The target was a DUF3000 domain-containing protein from Corynebacterium. The site considered here comprised a set of strands with adjoining helical and loop residues, and presented both hydrophobic and acidic side chains. The binder was an antibody Fv, numbered sequentially along each chain. All structures and binding outcomes were computational predictions, with no experimental measurement behind them.

Target sequence: MEVSADLSVLLVTQEWAKSLEALPEELRARGFEPLSIFTLQVAEETSESSPLAQEYRFKSGQWPQGIPVWRLIVNGETTQPLATVASSVADCLPPAASWVGSAEIGFTEMGLGAPAVWRADSGL

Starting design: VH: EVQLVQSGAEVKKPGESLKISCKGSGYTFTDYYIGWVRQMPGKGLEWMGLIDPGNSATEYSPSFQGQVTISADKSITTAYLQWSSLKASDTAMYYCARFKAGSRDKTFSWGQGTLVTVSS VL: DIVMTQTPLSSPVTLGQPASISCRSSQSGPQVIYVKVVSWLQQRPGQPPRLLIYEASKRASGVPDRFSGSGAGTDFTLKISRVEAEDVGVYYCMQVVLLPYTFGGGTKVEIK

Computed backbone of the complex, before any changes:
């Protein structure tokens, strides 16, 4: 099944860089064959109203301060059910990472109006 | 059968306008992007940009931003590449290519090419 | 942008002997981490480009099995196991993962 995972991740820059170096191997170890991986920094920090800040606060007891928000897009193949793809990709990130995201059938292309649908569900 | 049929060769003078076409058939036109590629005489392939015919969104390589216009008319399954004022350096072969949007399937199908010659 | 660097520029080959063409992607910063969706194109003299290999290693329909591709990440290779006269032309690698798409500079395969 061809899928695109689209995550927003809250993680300090040094840990993000380390995570990205390991990511293709971590994905393959979980039966996910990556075909392309993209990331960009979308903000220097998150707002308190975002699901991402709320997850961080739930885990740590404090609002995040000065922690960047990253977008991660992983296109690839997997036999996993679609409903588990986003969490499976997130499992490749360190436990300190807070994340929200989703997965869709098909691939996302950066710089096009590609149909990458990301939804911030309140339960994440 | 998938086909991309391009308009015929053009001989133009500097400063003239030009619009060349790429007509797709044998597939659902709005499901695929159309890209444009330049090949100057004796040179390699250069990506110019693309269009999504479904919503008219375009992307241009930086070298071509503001130099050409890419457009499409989905009612006649045709994409266009257009210059408002040609230069001698626009002399080249121009190819269109289609590929699937939002998919790993990057199996490009290519048009036959349109030779544009710009000389005084 | 991803820069594709292709070597050699010219590959003169004796009929029936192998040819090998390399392509390397330049990755800078965290925006593009992994590239596997690389295509190889053949352009015979006077003809449009033709897809040979997609996804680094998959042969397109109608492509003879003497053509093979390999690689992932940043380094990719096209091999022709036994060059035939019809293989004369220019070969390009192309990354198709990040817009603008980009081509290698081309490798001319010719019979010596």
């Amino acid at each position: 099944m061809e899928v695109s995972a689209d995550l927003s991740v809250l993680l300090v820059t040094q840990e993000w860089a380390k995570s990205l170096e390991a990511l293709p191997e971590e994905l393959r170890a979980r039966g996910f064959e990556p075909l392309s991986i993209f990331t960009l920094q979308v903000a220097e920090e998150t707002s308190e109203s975002s699901p991402l800040a709320q997850e961080y606060r739930f885990k740590s007891g404090q609002w995040p301060q000065g922690i960047p928000v990253w977008r991660l897009i992983v296109n690839g193949e997997t036999t996993q059910p679609l409903a588990t793809v986003a969490s499976s990709v997130a499992d490749c990130l360190p436990p300190a990472a807070s994340w929200v995201g989703s997965a869709e059938i098909g691939f996302t292309e950066m710089g096009l109006g590609a149909p990458a649908v990301w939804r911030a569900d309140s339960g994440l | 059968e998938v086909q991309l049929v391009q308009s015929g060769a053009e001989v133009k003078k500097p400063g003239e306008s030009l619009k060349i076409s790429c007509k797709g058939s044998g597939y659902t036109f709005t499901d695929y992007y159309i890209g444009w590629v330049r090949q100057m005489p004796g040179k390699g392939l250069e990506w110019m940009g693309l269009i999504d015919p479904g919503n008219s969104a375009t992307e241009y390589s930086p070298s071509f931003q503001g130099q050409v216009t890419i457009s499409a008319d989905k009612s006649i399954t045709t994409a266009y590449l257009q210059w408002s004022s040609l230069k001698a350096s626009d002399t080249a072969m121009y190819y269109c290519a289609r590929f699937k949007a939002g998919s790993r399937d990057k199996t490009f199908s290519w048009g036959q090419g349109t030779l544009v010659t710009v000389s005084s | 942008d991803i820069v594709m660097t292709q070597t050699p520029l010219s590959s003169p080959v004796t009929l029936g002997q192998p040819a090998s063409i390399s392509c390397r992607s330049s990755q800078s910063g965290p925006q593009v981490i992994y590239v596997k969706v690389v295509s190889w194109l053949q352009q015979r003299p006077g003809q449009p480009p033709r897809l040979l290999i997609y996804e680094a290693s998959k042969r397109a329909s109608g492509v003879p099995d003497r053509f093979s591709g390999s690689g992932a990440g940043t380094d990719f290779t096209l091999k022709i196991s036994r060059v035939e006269a019809e293989d004369v032309g220019v070969y390009y690698c192309m990354q198709v993962v990040l817009l603008p798409y980009t081509f290698g500079g081309g490798t001319k395969v010719e019979i010596k």

In the starting model, light-chain CDR-L1 formed backbone hydrogen bonds along target Leu35, Ile37 and Thr39, while heavy-chain CDR-H3 formed salt bridges with target Glu2, Glu77 and Glu109. Each mutant was built on, and compared with, the best design so far, termed the template.

Heavy-chain p.Gly102Arg was predicted to bind better. The CDR-H3 glycine had only grazed target Phe107 and Glu109. Arginine formed a salt bridge with target Glu104, hydrogen-bonded to the backbone of Ile105 and Phe107, and lay against Gly106 and Phe107, while its own backbone bonded to Phe107 and Glu109. A long, cationic hydrogen-bond donor appeared well matched to this acidic stretch, and the mutant became the template.

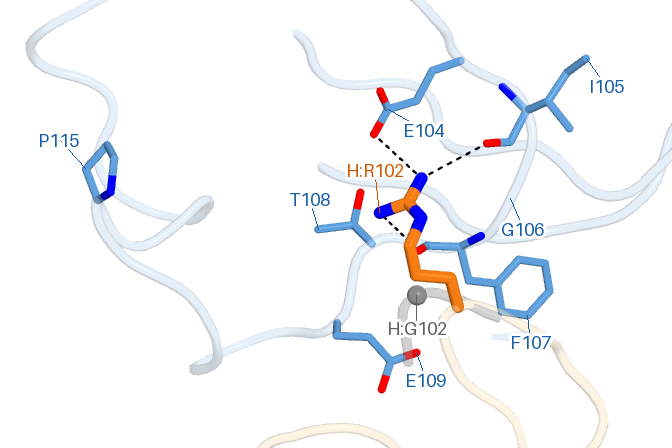
Heavy-chain p.Gly102Arg with target Glu104, Ile105, Phe107 and Glu109, showing the old side chain in gray, the new in orange and target residues in blue. These views use one predicted model apiece and draw its polar contacts as dashes; the text counts only contacts that most of the models share.

Light-chain p.Val35Ile was computed to be binding-neutral. Both side chains made only marginal contact with target Leu35, so the added carbon apparently found little to engage. The template was kept.

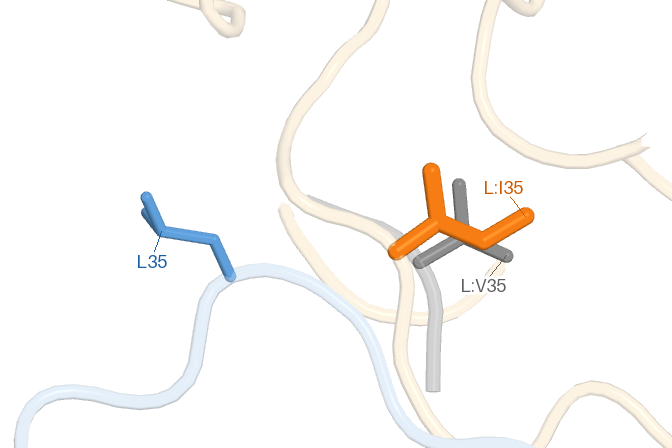
Light-chain p.Val35Ile beside target Leu35.

Heavy-chain p.Ser103Asp + p.Asp105Tyr was of interest because it greatly impaired predicted binding. The serine had hydrogen-bonded to target Glu2, which the aspartate had only brushed. The mutant could not be placed reliably on the target and was set aside. Repulsion between the new aspartate and target Glu2 was plausible, but could not be separated from any effect of the tyrosine.

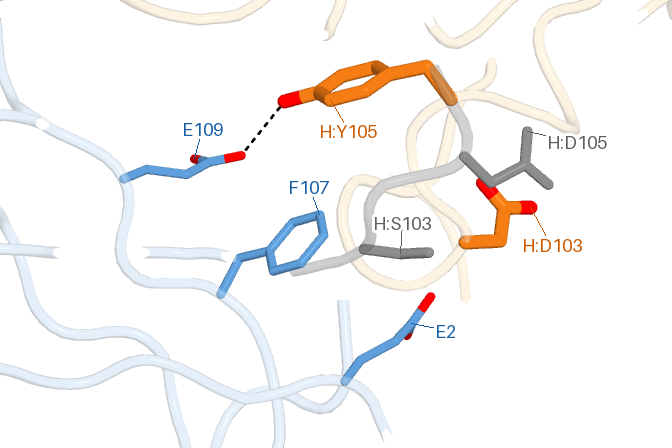
Heavy-chain p.Ser103Asp + p.Asp105Tyr with target Glu2, Phe107 and Glu109.

With heavy-chain p.Arg102Asp in place, the binder was expected to bind far worse. No dependable bound arrangement emerged. A short, acidic side chain presumably could neither pair with target Glu104 nor donate arginine's hydrogen bonds to the target backbone, and arginine was retained.

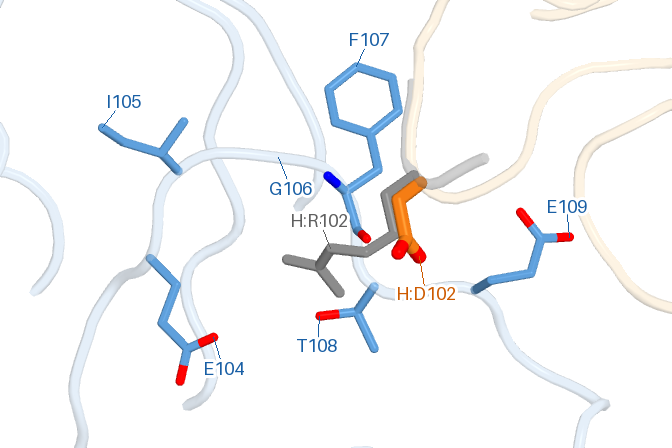
Heavy-chain p.Arg102Asp with the target segment from Glu104 to Glu109.

For heavy-chain p.Lys106His, the result was weaker predicted binding. Lysine had formed a salt bridge with target Glu109, which the shorter, largely uncharged histidine scarcely reached. Heavy-chain Arg102 also lost its packing against target Phe107. A salt bridge gained between heavy-chain Arg104 and target Glu2 apparently did not compensate, and the substitution was dropped.

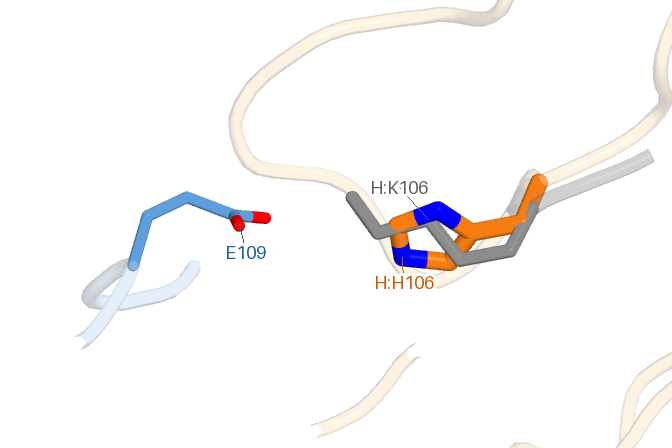
Heavy-chain p.Lys106His beside target Glu109.

Heavy-chain p.Leu50Val + p.Arg102Trp was predicted to bind far worse. The CDR-H2 leucine had made slight contact with target Leu112, whereas the arginine had engaged target Glu104 and the adjoining backbone. Loss of the arginine was therefore the likelier cause, although neither change was isolated and the mutant's placement was uncertain. The template stood.

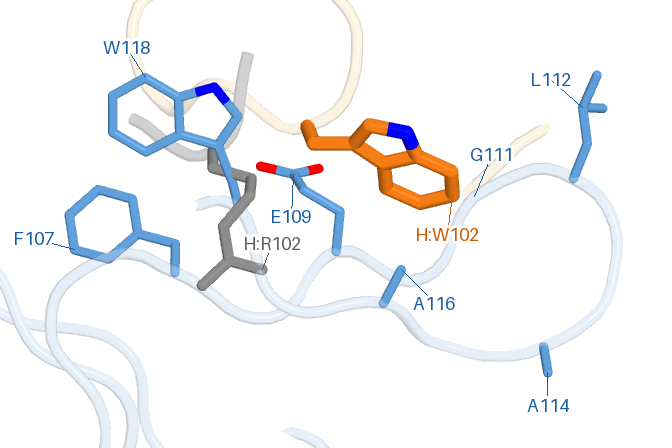
Heavy-chain p.Arg102Trp with target Phe107, Glu109, Leu112 and Trp118.

Light-chain p.Val37Gln was a gain for modelled binding. Valine at this CDR-L1 position had hardly reached target Leu35, while glutamine packed against it. The longer side chain probably closed a gap without introducing a charge, and the substitution was carried forward.

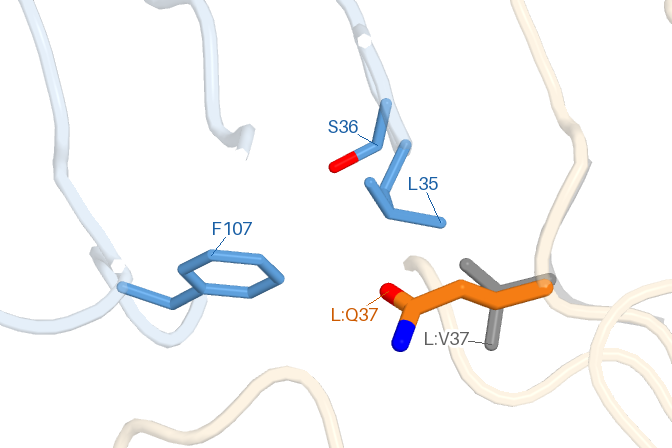
Light-chain p.Val37Gln with target Leu35, Ser36 and Phe107.

Heavy-chain p.Arg102Ile + light-chain p.Gln37Asn merited attention because it sharply reduced predicted binding. Isoleucine could not reproduce the salt bridge to target Glu104, and asparagine shortened the side chain that had reached target Leu35. Without a trustworthy model of the complex, either explanation remained an inference. Neither substitution was kept.

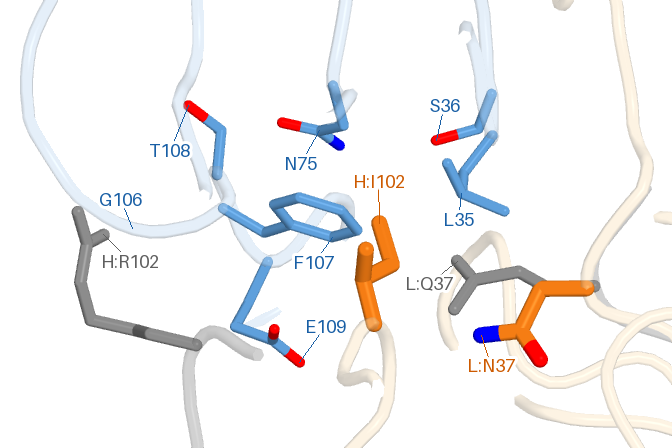
Heavy-chain p.Arg102Ile + light-chain p.Gln37Asn, laid onto the earlier design's pose, with target Leu35, Ser36, Phe107 and Glu109.

With heavy-chain p.Arg104Glu in place, the binder was expected to bind worse. Arginine had formed a salt bridge with target Glu77 and rested against Glu2, Leu35 and Phe107. Glutamate preserved much of the packing but brought a negative charge close to target Glu2 and Glu77, suggesting that charge was the main difficulty. The template was unchanged.

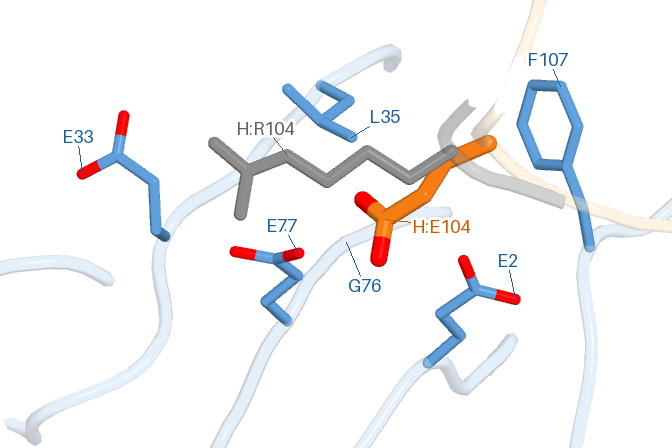
Heavy-chain p.Arg104Glu with target Glu2, Glu33, Leu35, Glu77 and Phe107.

For light-chain p.Ile33Val + p.Val35Ile, the result was stronger predicted binding. Light-chain Val33 kept the packing against target Leu20 and Ile37 and the backbone bond to Ile37, and added contact with Phe38 and Thr39. Light-chain position 35 still only skimmed target Leu35. Elsewhere, heavy-chain Arg104 gained a salt bridge with target Glu33, although light-chain Glu55 also came near that acid and light-chain Leu98 lost its packing against target Phe38. The earlier neutrality of p.Val35Ile pointed to a better fit of the smaller residue at position 33, but a joint effect was not excluded. Both substitutions entered the template.

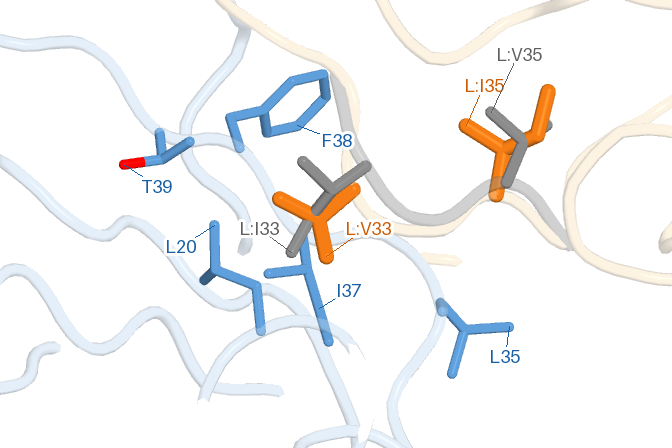
Light-chain p.Ile33Val + p.Val35Ile with target Leu20, Leu35, Ile37, Phe38 and Thr39.

Heavy-chain p.Tyr33Gln + light-chain p.Val97Ala was predicted to bind better. The tyrosine had rested on target Glu109 and Leu112, whereas glutamine made no persistent contact, and alanine only grazed target Ser36 and Phe38, against which valine had packed. Further losses were the bond from heavy-chain Arg102 to target Ile105 and the packing of light-chain Leu99 against target Gly111 and Leu112. In exchange, light-chain Ile35 and Leu98 met target Phe38, and light-chain Gln37 met target Phe107. Smaller side chains may have let neighbouring residues settle, but neither substitution could be credited alone. Both were carried forward.

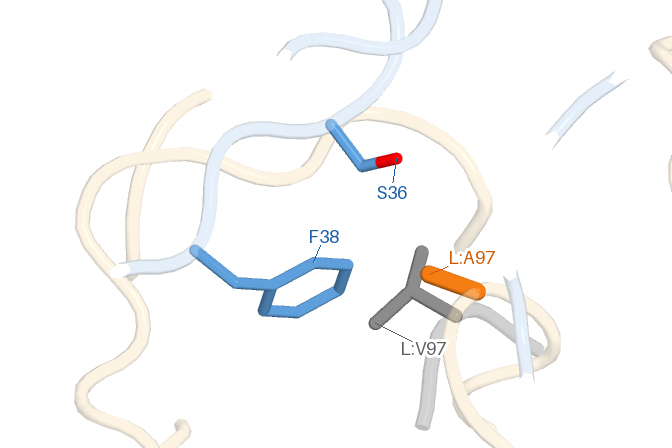
Light-chain p.Val97Ala with target Ser36 and Phe38.

Light-chain p.Val33Ile + p.Gln37Glu was a large loss for modelled binding. The restored isoleucine gave up contact with target Phe38. Glutamate still lay against target Leu35 and hydrogen-bonded to Ser36, but no longer packed against Phe107, and heavy-chain Arg102 lost a hydrogen bond to that residue's backbone. An added negative charge at an acidic site may have contributed, although the two effects were not separated. The mutant was discarded.

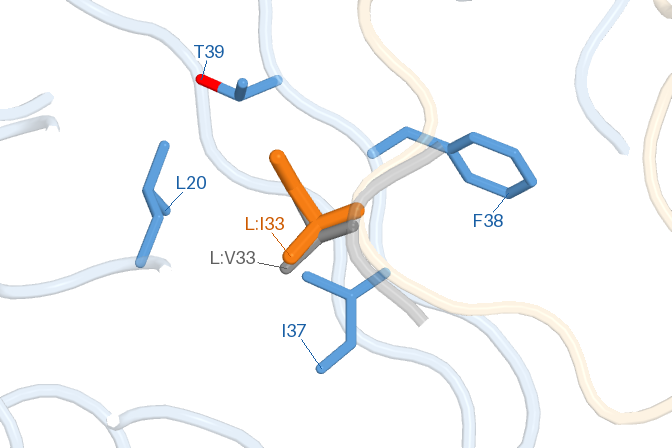
Light-chain p.Val33Ile with target Leu20, Ile37, Phe38 and Thr39.

Light-chain p.Ile35Tyr was informative in that it impaired predicted binding. Isoleucine had by now packed against target Ser36 and Phe38, while tyrosine retained only Ser36. The large ring seemingly fitted less well than a branched aliphatic side chain, and isoleucine remained.

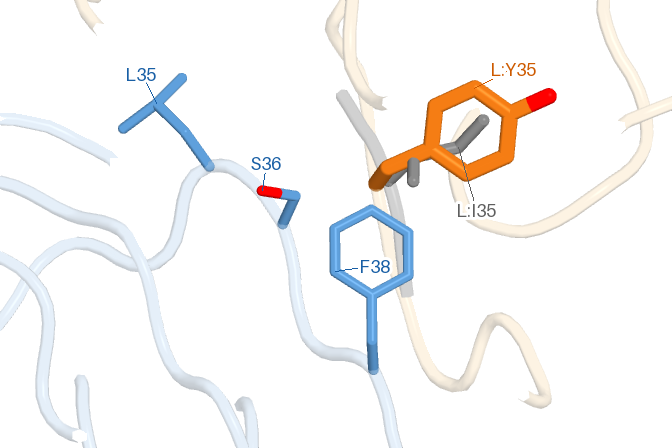
Light-chain p.Ile35Tyr with target Leu35, Ser36 and Phe38.

With heavy-chain p.Arg102Lys + p.Ser103Gly in place, the binder was expected to bind far worse. Lysine conserved the charge yet lost the salt bridge to target Glu104 and the hydrogen bonds to Phe107 and Glu109. Glycine, like the serine in this template, made only glancing contact. New packing of heavy-chain Leu50 and light-chain Leu99 against target Leu112 did not offset the loss. Arginine's branched guanidinium group may have been needed, or glycine may have loosened the loop. The template was retained.

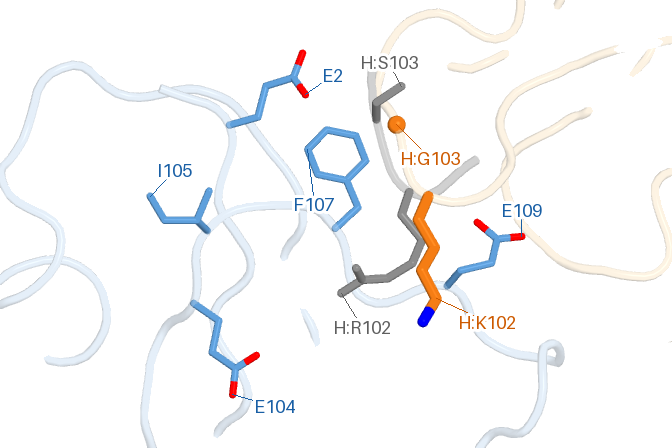
Heavy-chain p.Arg102Lys + p.Ser103Gly with target Glu2, Glu104, Phe107 and Glu109.

For light-chain p.Leu99His, predicted binding was about the same. Leucine had packed against target Glu109 and shared a backbone hydrogen bond with it. Histidine hydrogen-bonded to target Glu109, extended the packing to Gly111 and Leu112, and made its backbone bond to Met110. The contacts did not explain why this brought no advantage, and the substitution was not adopted.

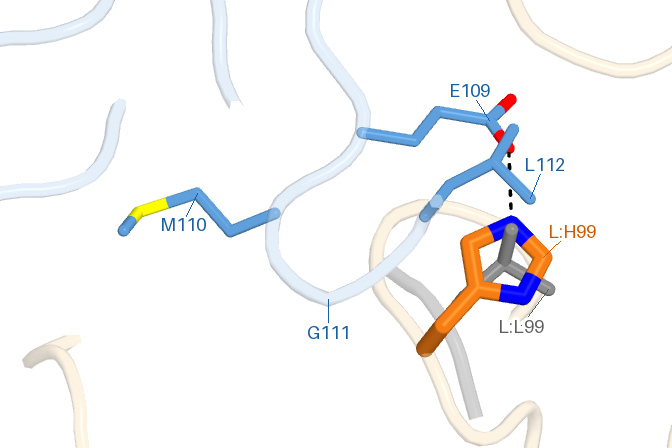
Light-chain p.Leu99His with target Glu109, Met110, Gly111 and Leu112.

Light-chain p.Tyr101Ser was predicted to make no appreciable difference. The tyrosine's hydrogen bond to target Glu109 disappeared, and serine found no lasting partner. Heavy-chain Arg102 meanwhile regained contacts with target Ile105 and Gly106, so the lost bond was perhaps either minor or compensated. Tyrosine was kept.

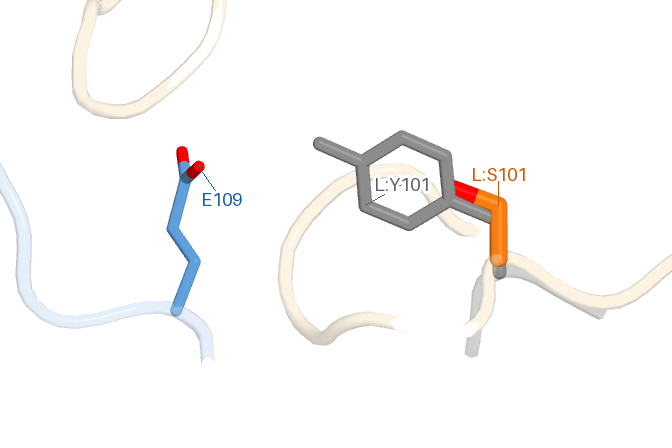
Light-chain p.Tyr101Ser beside target Glu109.

The best design overall combined heavy-chain p.Tyr33Gln + p.Gly102Arg with light-chain p.Ile33Val + p.Val35Ile + p.Val37Gln + p.Val97Ala. It was predicted to bind far better than the starting design, and its interface was modelled with confidence.

Final design: VH: EVQLVQSGAEVKKPGESLKISCKGSGYTFTDYQIGWVRQMPGKGLEWMGLIDPGNSATEYSPSFQGQVTISADKSITTAYLQWSSLKASDTAMYYCARFKARSRDKTFSWGQGTLVTVSS VL: DIVMTQTPLSSPVTLGQPASISCRSSQSGPQVVYIKQVSWLQQRPGQPPRLLIYEASKRASGVPDRFSGSGAGTDFTLKISRVEAEDVGVYYCMQVALLPYTFGGGTKVEIK

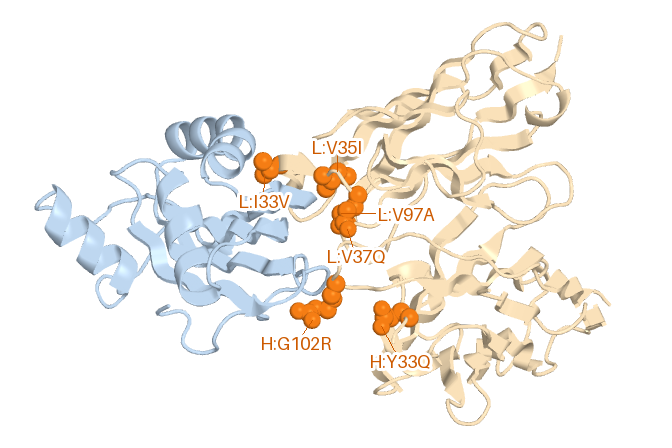
The whole final complex, with the target in pale blue, the binder in pale orange and side chains differing from the start as orange spheres.

Taken together, the predictions favoured a basic CDR-H3 facing the target's glutamates. Heavy-chain position 102 was best served by arginine, which engaged both target Glu104 and the backbone around Phe107. Every mutant that replaced it fared far worse, although only aspartate was examined without a second change. Heavy-chain Arg104, paired with target Glu33 and Glu77, was preferred to glutamate, and heavy-chain Lys106, paired with target Glu109, was preferred to histidine.

The other main part of the modelled interface was CDR-L1, bonded backbone to backbone along target Leu35 to Thr39. Here the predictions favoured compact aliphatic residues at light-chain positions 33 and 35, with valine and isoleucine the best combination examined, and a neutral glutamine at position 37 to reach target Leu35 and Phe107. Light-chain Tyr34 hydrogen-bonded to target Arg28 and light-chain Lys36 paired with target Glu33, but neither was varied. Smaller residues at heavy-chain 33 and light-chain 97 were favoured as a pair, while light-chain 99 and 101 tolerated the changes tried. The predictions argued against an aromatic ring at light-chain 35, against removing the basic side chains of CDR-H3, and against adding acidic ones near this already acidic surface.